# Fitting an antibody to a DUF6984 domain-containing protein

The site on this DUF6984 domain-containing protein poses a mixed chemical problem. Its strands and loops display aromatic and aliphatic side chains among charged and polar ones, so a binder must cover greasy surface without leaving buried polar groups unpaired. Every structure and binding outcome described here is computed, not measured.

Target sequence: MRKLYQKEKLLINCILEGKSHEYDIENLYVSEMNDGGMGSLYFIMEDKDEHYRKMGRMIVEKQFLDTDNVPILVSLNVDEDGYLFELDIWRADFGIILEYPTC

Starting antibody Fv: VH: EVKLVESGGGLGQPGGSLRLSCATSGFTLSWFKMNWARQPPGKALEWLGFIKDEDGEVTTEYSASVKGRFTISRDNSQGILYLQMNTLRAEDSATYYCARQLSHRMDYWGQGTSVTVSS VL: DVLMTQTPLSLPVSLGDQASISCRFSQSQLPAGEMVIQEWYLQKSGQSPKLLIYKAIIRDSGVPDRFSGSGSGTDFTLKISRVEAEDLGVYYCFQRTDDYRTFGGGTKLEIK

Backbone model:
């Protein structure tokens, strides 16, 4: 469990665009997913076990290209109560991200 | 307890119109992209189109087979998705399904409503 | 022309057999760098379709681990390691790009 890195904050605020004021991410804790180096994160809620939280909906998604022109999809998901749940980073061939997505 | 229930199927005439409804419950309809698909008797599924709200704007997309003839709309306050079917053809005879899209997947489907267009 | 071919159309098995279903674009007309998003659905007799796998490889919640998806680009495969009676029905791949959203023709998994 750790706080967001600066590059992760930049990515999240970029994909949120005009919605960034709806989510205070500065002091949130995350855990890294075992996703083969694609960099996906779970957002941690201190009062709840993550196994009881479910994805409620995706609120934004943005496509990027990695340095080798393989597509990367980045999605920000909330739980059923509207709290941040997951940053999903998916490279189309499931390989390691070569360069972290930036705007 | 997400539920989707289609209705409004029945007999139609070539060149006529029908409107199908999909009653939704257990989720906020405006938050999800919603899809229509159909299946002629004994044949494969066919995707027809979707509706989504994004930044206050309604966006729809349609398959080539129905574009210009079918219109997807919804009443978010009542939780009802619609399919307006104009200029009906015999090949429109099928079971029609609505489906909720969660991210990159259609995670809940209705039970379907049957449409028969006489030839 | 982009054609999507699902094979086989019929797959007779004995219970406990391994089964494999293929979904493929038959022509290379995808723009460079376009992402293909692919899913698998099962439709049992008299029922609506049910999601099995999304993003080509991720099982939906509650789907047994005997189901596995693989592939990327233009070729995708669904495997069932040990077929059970509850697995019988028609399997559909669903595939979308910026320009296309389409189901495959279906594969009927049935007892020999």
């Amino acid at each position: 469990m750790r706080k967001l890195y600066q590059k992760e904050k930049l990515l999240i605020n970029c994909i949120l665009e005009g919605k960034s004021h709806e989510y205070d991410i500065e002091n949130l804790y995350v855990s890294e997913m075992n996703d083969g180096g694609m960099g996906s994160l779970y957002f941690i809620m201190e009062d709840k076990d993550e196994h009881y939280r479910k994805m409620g909906r995706m609120i934004v998604e943005k496509q990027f290209l990695d340095t080798d022109n393989v597509p990367i999809l980045v999605s920000l998901n909330v739980d059923e109560d509207g709290y941040l749940f997951e940053l999903d980073i998916w490279r189309a061939d499931f390989g390691i991200i070569l360069e972290y997505p930036t705007c | 307890e997400v539920k989707l229930v289609e209705s409004g199927g029945g007999l139609g005439q070539p060149g006529g119109s029908l409107r199908l409804s999909c009653a939704t419950s257990g989720f906020t309809l405006s938050w999800f992209k919603m899809n229509w698909a159909r299946q002629p008797p004994g044949k494969a599924l066919e995707w027809l189109g979707f509706i989504k709200d994004e930044d206050g704007e309604v966006t729809t997309e349609y398959s080539a087979s129905v574009k210009g003839r079918f219109t997807i709309s919804r009443d978010n306050s009542q939780g009802i998705l619609y399919l307006q079917m104009n200029t009906l053809r015999a090949e429109d005879s099928a079971t029609y399904y609505c489906a909720r899209q969660l991210s990159h997947r259609m995670d809940y489907w209705g039970q379907g409503t049957s449409v028969t267009v006489s030839s | 022309d982009v054609l999507m071919t699902q094979t086989p159309l019929s797959l007779p098995v004995s219970l406990g057999d391994q089964a494999s279903i293929s979904c493929r674009f038959s022509q290379s007309q995808l723009p460079a760098g376009e992402m293909v998003i692919q899913e698998w659905y099962l439709q049992k007799s008299g029922q609506s379709p049910k999601l099995l796998i999304y993003k080509a490889i991720i099982r939906d919640s509650g789907v047994p681990d005997r189901f596995s998806g693989s592939g990327s680009g233009t070729d995708f495969t669904l495997k069932i390691s040990r077929v059970e009676a509850e697995d019988l029905g028609v399997y559909y791949c669903f595939q979308r790009t910026d320009d296309y959203r389409t189901f495959g023709g279906g594969t009927k998994l049935e007892i020999k």

The prefixes H: and L: mark the binder's heavy and light chains, and unprefixed residues are the target's. Numbering runs sequentially along each chain.

In the starting model, H:Trp31, H:Phe32 and H:Leu102 gather around Arg57, and H:His104 hydrogen-bonds to Glu61. L:Met35 and L:Ile37 rest against Trp90, L:Ile57 meets Phe94, and L:Lys55 pairs with Asp88. Each candidate is made from, and compared with, the best design so far, called the parent.

## Candidate 1

What happens on swapping L:Lys55 to Arg in CDR-L2?

Prediction: The calculation strongly disfavors it. The lysine forms a salt bridge with Asp88 and lies against Trp90. Arginine keeps the charge in a broader group, but the candidate cannot be placed reliably on the target, so no contacts explain the loss.

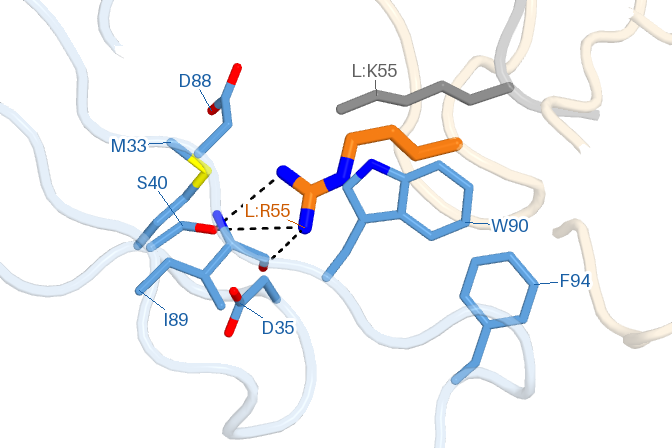
L:Lys55 to Arg near Asp88, Trp90 and Phe94, with the old side chain gray, the new one orange and target residues blue. The close-ups each come from a single predicted structure, whose polar contacts are dashed; the text counts only contacts that most of the models share.

## Candidate 2

How do H:Ser103 to Met, L:Glu34 to Trp and L:Ile57 to Trp fare together?

Prediction: They are predicted to weaken binding greatly. The original residues meet Met58, graze Pro71 and contact Phe94, respectively. All the replacements are larger, so crowding is plausible, but there is no dependable model to show it.

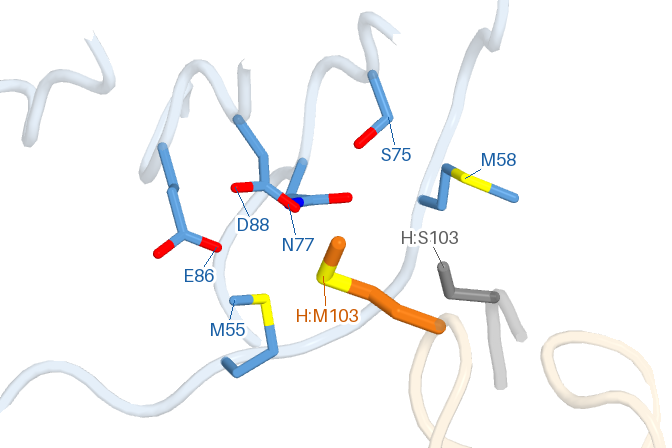
H:Ser103 to Met, with Met55, Met58 and Ser75.

## Candidate 3

What does H:Asp55 to Phe do in CDR-H2?

Prediction: Computed binding is about the same, and the parent stays. The ring lies against Lys19, which the aspartate only brushes. H:Trp31 gains Glu80 and Gly82, H:Phe32 trades Arg57 for Gly56, and H:Ser103 loses Met58, so gains and losses may cancel.

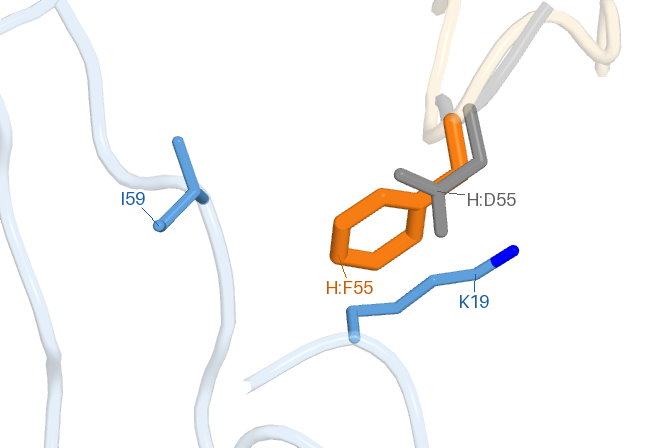
H:Asp55 to Phe near Lys19 and Ile59, with the old binder laid onto the new pose.

## Candidate 4

What follows from H:Leu102 to Met, L:Met35 to Phe and L:Ile57 to Pro?

Prediction: This is a far poorer predicted binder. In the parent, H:Leu102 contacts Met55 and Arg57, L:Met35 spans Pro71, Leu73, Trp90 and Ala92, and L:Ile57 meets Phe94. A rigid phenyl ring or a backbone-restricting proline could disturb this fit, but no trustworthy arrangement emerges and no swap is isolated.

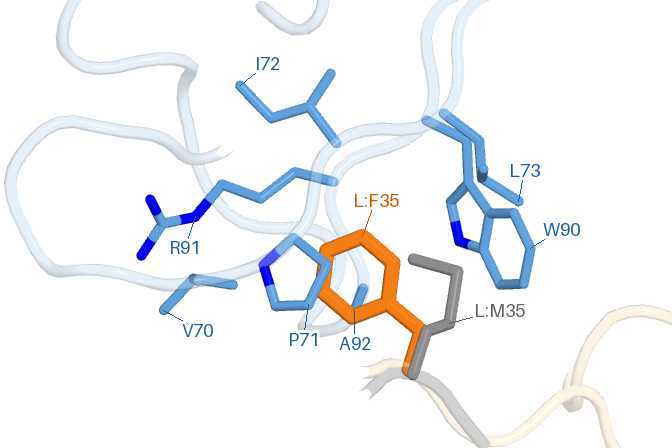
L:Met35 to Phe near Pro71, Leu73 and Trp90, with the variant laid onto the parent's pose.

## Candidate 5

How does CDR-L1 respond to swapping L:Gly33 to Phe?

Prediction: The swap is predicted to destabilize the complex severely. The glycine skims Gln63, Leu65, Asn69 and Pro71. The loop may need its small size or backbone freedom, although the candidate's placement is too uncertain to tell.

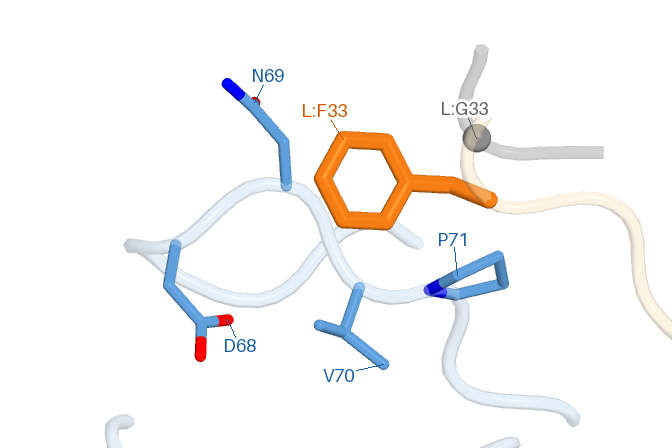
L:Gly33 to Phe, with Asp68, Asn69, Val70 and Pro71.

## Candidate 6

What about the neighboring swap, L:Glu34 to Ile?

Prediction: The candidate is predicted to bind more tightly and becomes the parent. Glutamate grazes Pro71, while isoleucine lightly touches both Pro71 and Gln63, and H:His104 gains contact with Trp90. Removing a charge beside nonpolar surface may help, though such faint contacts explain little.

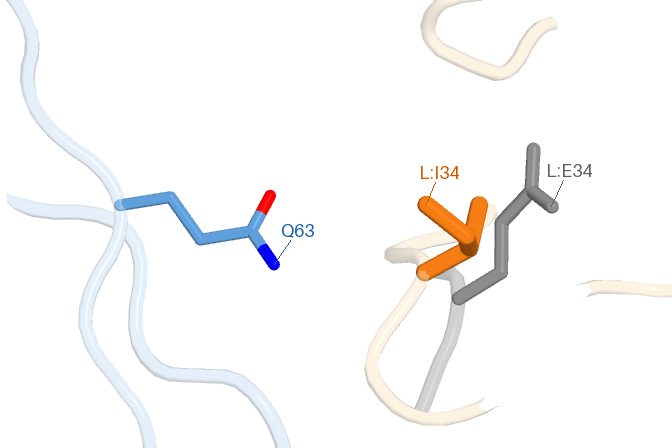
L:Glu34 to Ile beside Gln63.

## Candidate 7

What is the effect of L:Met35 to Leu in the same loop?

Prediction: The calculation has no clear preference, so the parent stays. Branched leucine keeps Pro71, Leu73 and Trp90 and exchanges Ala92 for Gln63. Elsewhere, L:Ile58 reaches Phe94 and H:His104 loses Trp90. Either nonpolar side chain seems to cover this patch.

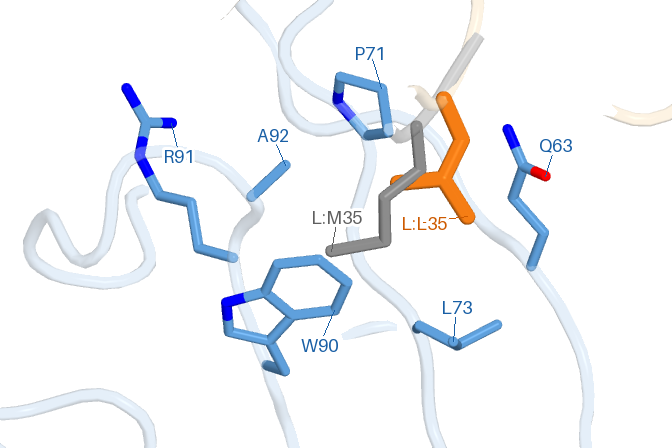
L:Met35 to Leu among Gln63, Pro71, Leu73, Trp90 and Ala92.

## Candidate 8

What comes of combining H:Leu102 to Val, L:Ile57 to Arg and L:Asp98 to Asn?

Prediction: Modelled binding hardly changes, and the swaps are not kept. The shorter valine holds Met55 but loses Arg57. The arginine stays against Phe94 and adds a hydrogen bond to the Asp93 backbone, while neither L:Asp98 nor L:Asn98 steadily engages the target. Individual effects could be small or offsetting.

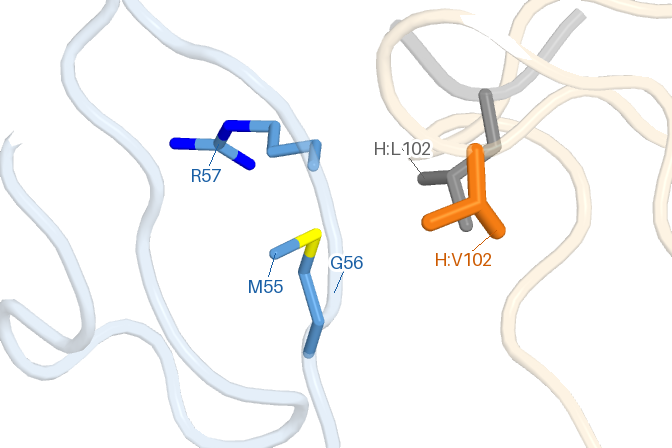
H:Leu102 to Val, with Met55, Gly56 and Arg57.

## Candidate 9

How does the parent take H:Arg105 to Ile, L:Ile37 to Leu and L:Ala56 to Ser?

Prediction: The set is heavily disfavored by the calculation. The light touch of H:Arg105 on Met55 disappears, as does the contact of L:Ala56 with Phe94. L:Leu37 still meets Trp90, but H:His104 no longer does. Poorer coverage of the aromatic surface might contribute, though L:Ile58 gains Phe94 and blame cannot be assigned.

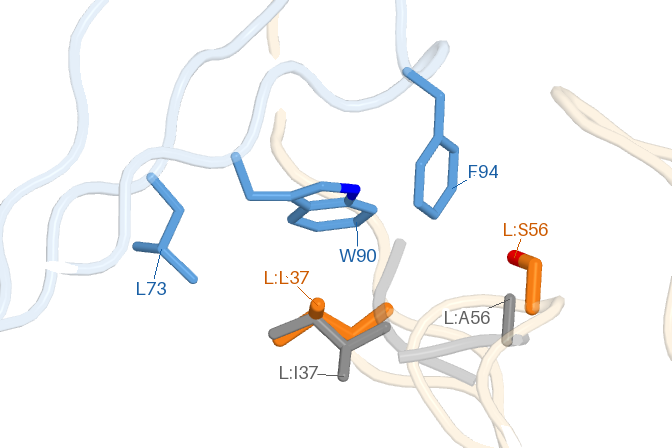
L:Ile37 to Leu and L:Ala56 to Ser, with Leu73, Trp90 and Phe94.

## Candidate 10

What does H:Trp31 to Glu do in CDR-H1?

Prediction: It is predicted to weaken binding. Both side chains lie against Arg57, but glutamate forms no salt bridge despite its opposite charge. A broad indole may be the better partner for this arginine. The parent's hydrogen bond from the L:Gly33 backbone to Gln63 is also lost.

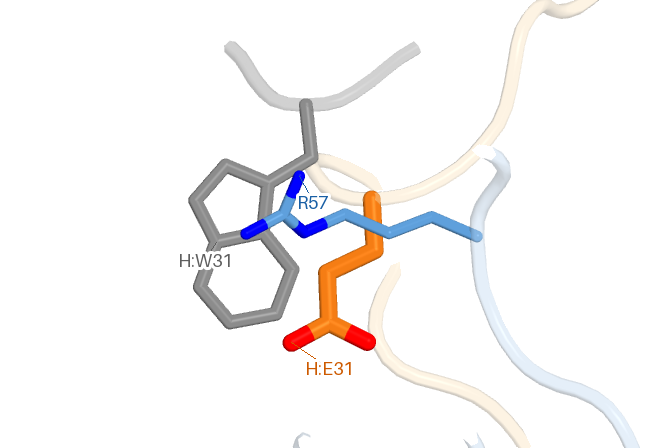
H:Trp31 to Glu beside Arg57.

## Candidate 11

And H:Leu102 to Arg in CDR-H3?

Prediction: This candidate is predicted to bind much more weakly. It keeps Met55 but loses Arg57, as H:Phe32 also parts from Arg57. Valine gives up the same contact in candidate 8 without an overall penalty, so the likelier problem is a long, positive side chain near the target's arginine.

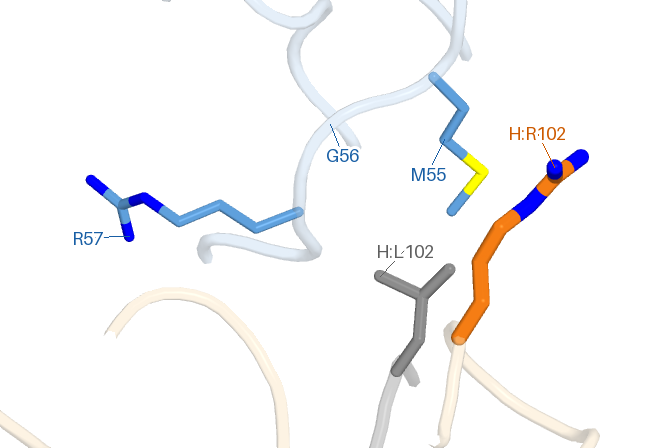
H:Leu102 to Arg, with Met55, Gly56 and Arg57.

## Candidate 12

What changes with H:Phe32 to His in CDR-H1?

Prediction: The calculation favors the swap, which joins L:Ile34 in the parent. Phenylalanine leans on Arg57, whereas histidine hydrogen-bonds to the Gly56 backbone, something a phenyl ring cannot offer. H:Trp31 also gains Gly56 and Glu80. These additions appear to outweigh the lost contacts of H:Ser103 with Met58 and H:His104 with Trp90.

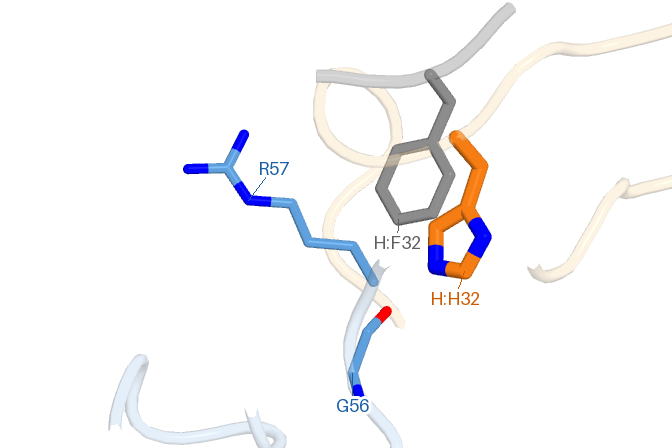
H:Phe32 to His beside Gly56 and Arg57.

## Candidate 13

How does H:Arg105 to Gly in CDR-H3 fare?

Prediction: A far poorer predicted binder results. The arginine only grazes Met55, yet without it the antibody finds no convincing position. That contact does not explain the loss; the side chain may support the loop's shape, which glycine would loosen.

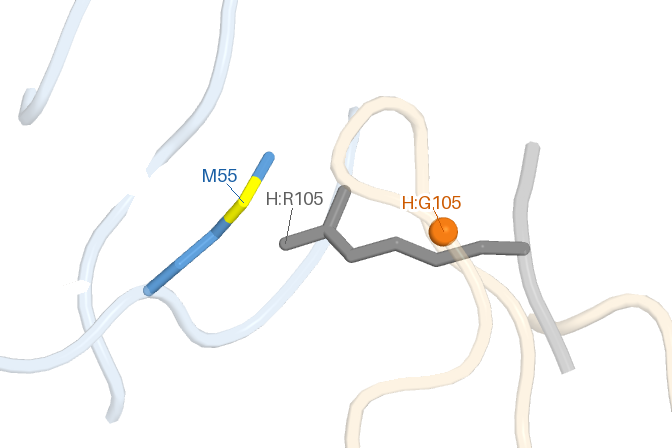
H:Arg105 to Gly near Met55.

## Candidate 14

What happens with H:His104 to Thr, one position earlier?

Prediction: The swap is predicted to destabilize the complex. Histidine hydrogen-bonds to Glu61 and sits against both Glu61 and Leu73, while threonine scarcely reaches either. Its hydroxyl could bond in principle, but the side chain is probably too short.

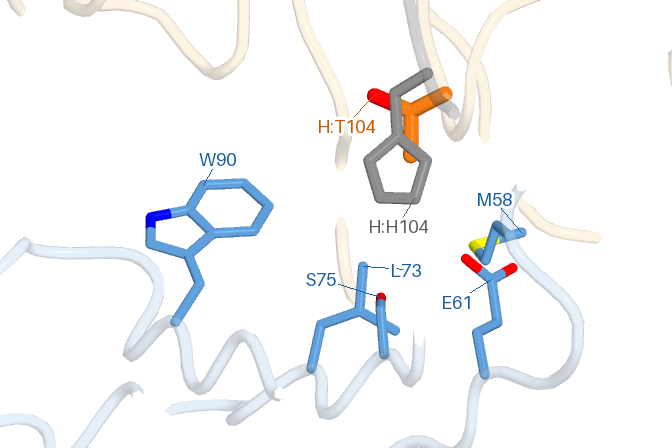
H:His104 to Thr, with Glu61, Leu73 and Trp90.

## Candidate 15

What does L:Lys55 to Ile do in CDR-L2?

Prediction: It is predicted to weaken binding sharply. Isoleucine keeps Trp90 and adds Phe94, but the salt bridge to Asp88 is gone. Extra nonpolar contact apparently cannot make up for leaving that carboxylate without its partner.

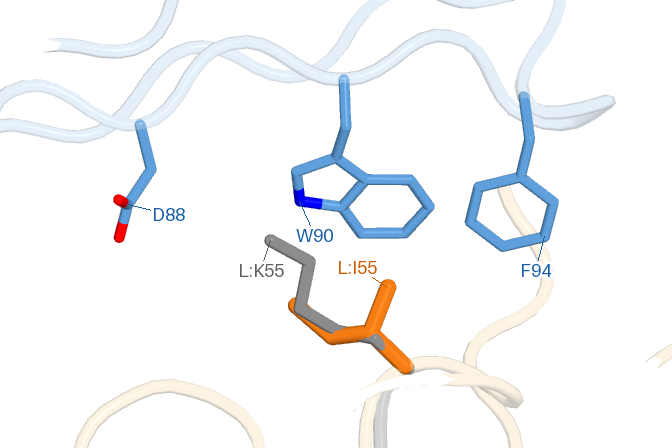
L:Lys55 to Ile, with Asp88, Trp90 and Phe94.

## Candidate 16

What results from H:His32 to Ser, H:Leu102 to Thr and L:Gly33 to Val?

Prediction: The calculation strongly disfavors the combination. In the parent, these residues supply the hydrogen bond to Gly56, the contact with Met55 and a backbone hydrogen bond to Gln63, respectively. Any could suffer, but the modelled complex is too uncertain to say which.

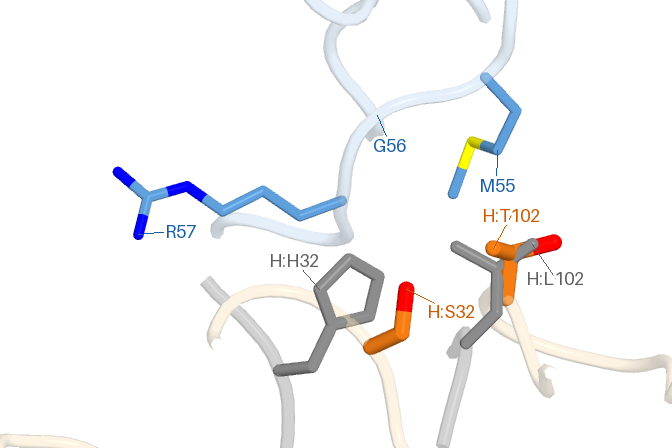
H:Leu102 to Thr and H:His32 to Ser, with Met55, Gly56 and Arg57.

## Candidate 17

How does CDR-H3 respond to swapping H:His104 to Ile?

Prediction: The candidate is predicted to bind more weakly. Isoleucine only brushes Glu61, Leu73 and Trp90, and new contacts by H:Ser103 and L:Met35 do not compensate. As with threonine, the bond to Glu61 is lost, suggesting that this position needs both reach and polarity.

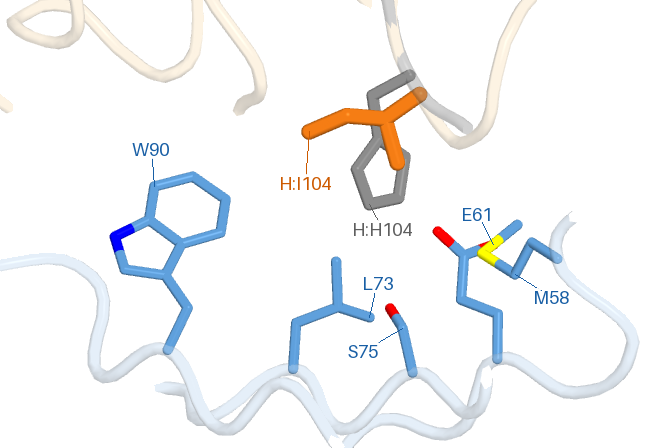
H:His104 to Ile, with Glu61, Leu73 and Trp90.

## Candidate 18

What do L:Met35 to Leu, L:Lys55 to Arg and L:Ile58 to Lys do together?

Prediction: They are predicted to stabilize the complex and are all kept. Leucine retains the methionine's partners and adds Gln63. Arginine preserves the Asp88 salt bridge and Trp90 contact while reaching Phe94. Neither L:Ile58 nor L:Lys58 steadily touches the target.

No swap can take sole credit. Alone, on earlier parents, the leucine is neutral and the arginine strongly disfavored, so context seems to matter in a way the contacts do not explain.

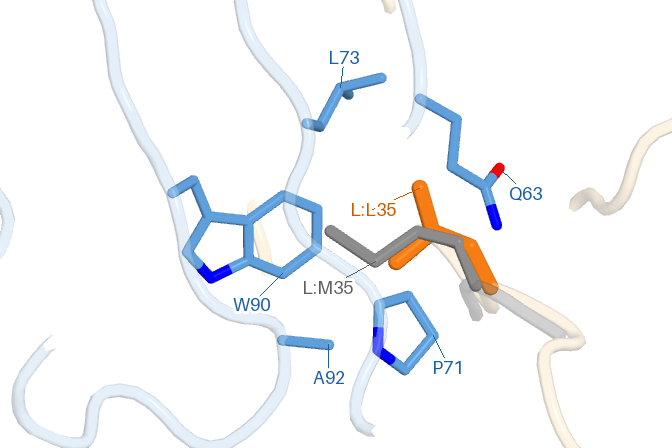
L:Met35 to Leu, with Gln63, Pro71, Leu73, Trp90 and Ala92.

## What this target wants

Candidate 18 is the best design overall, a far better predicted binder than the start, with a confidently modelled interface. It carries H:Phe32 to His, L:Glu34 to Ile, L:Met35 to Leu, L:Lys55 to Arg and L:Ile58 to Lys.

Final sequence: VH: EVKLVESGGGLGQPGGSLRLSCATSGFTLSWHKMNWARQPPGKALEWLGFIKDEDGEVTTEYSASVKGRFTISRDNSQGILYLQMNTLRAEDSATYYCARQLSHRMDYWGQGTSVTVSS VL: DVLMTQTPLSLPVSLGDQASISCRFSQSQLPAGILVIQEWYLQKSGQSPKLLIYRAIKRDSGVPDRFSGSGSGTDFTLKISRVEAEDLGVYYCFQRTDDYRTFGGGTKLEIK

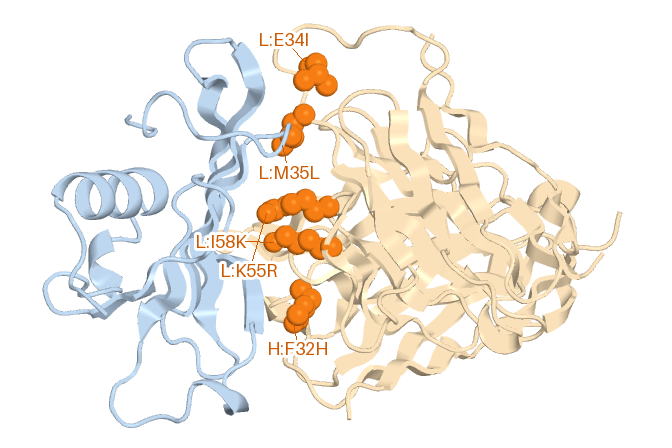
The whole final complex, with the target pale blue, the binder pale orange and side chains that differ from the start as orange spheres.

On the light chain, the predictions favor aliphatic cover for the target's nonpolar patch: L:Leu35 or L:Met35 over Pro71, Leu73 and Trp90, with L:Ile34 at the edge. L:Ile37 and L:Ile57 extend that cover across Trp90 and Phe94. Beside them, a positive side chain is preferred opposite Asp88, either L:Lys55 or, in the final combination, L:Arg55.

On the heavy chain, they favor aromatic H:Trp31 against Arg57, nonpolar H:Leu102 against Met55, and hydrogen bonds from H:His32 to the Gly56 backbone and from H:His104 to Glu61. H:Asp55 pairs with Lys19 in the final model, although phenylalanine there is neutral on the starting design.

The calculations argue against leaving Asp88 unpaired, putting arginine in place of H:Leu102 or glutamate in place of H:Trp31, and replacing H:His104 with a branched residue that cannot bond to Glu61. They also disfavor adding bulk at L:Gly33 and stripping the side chain from H:Arg105, so even a residue that only brushes the target may not be free to change.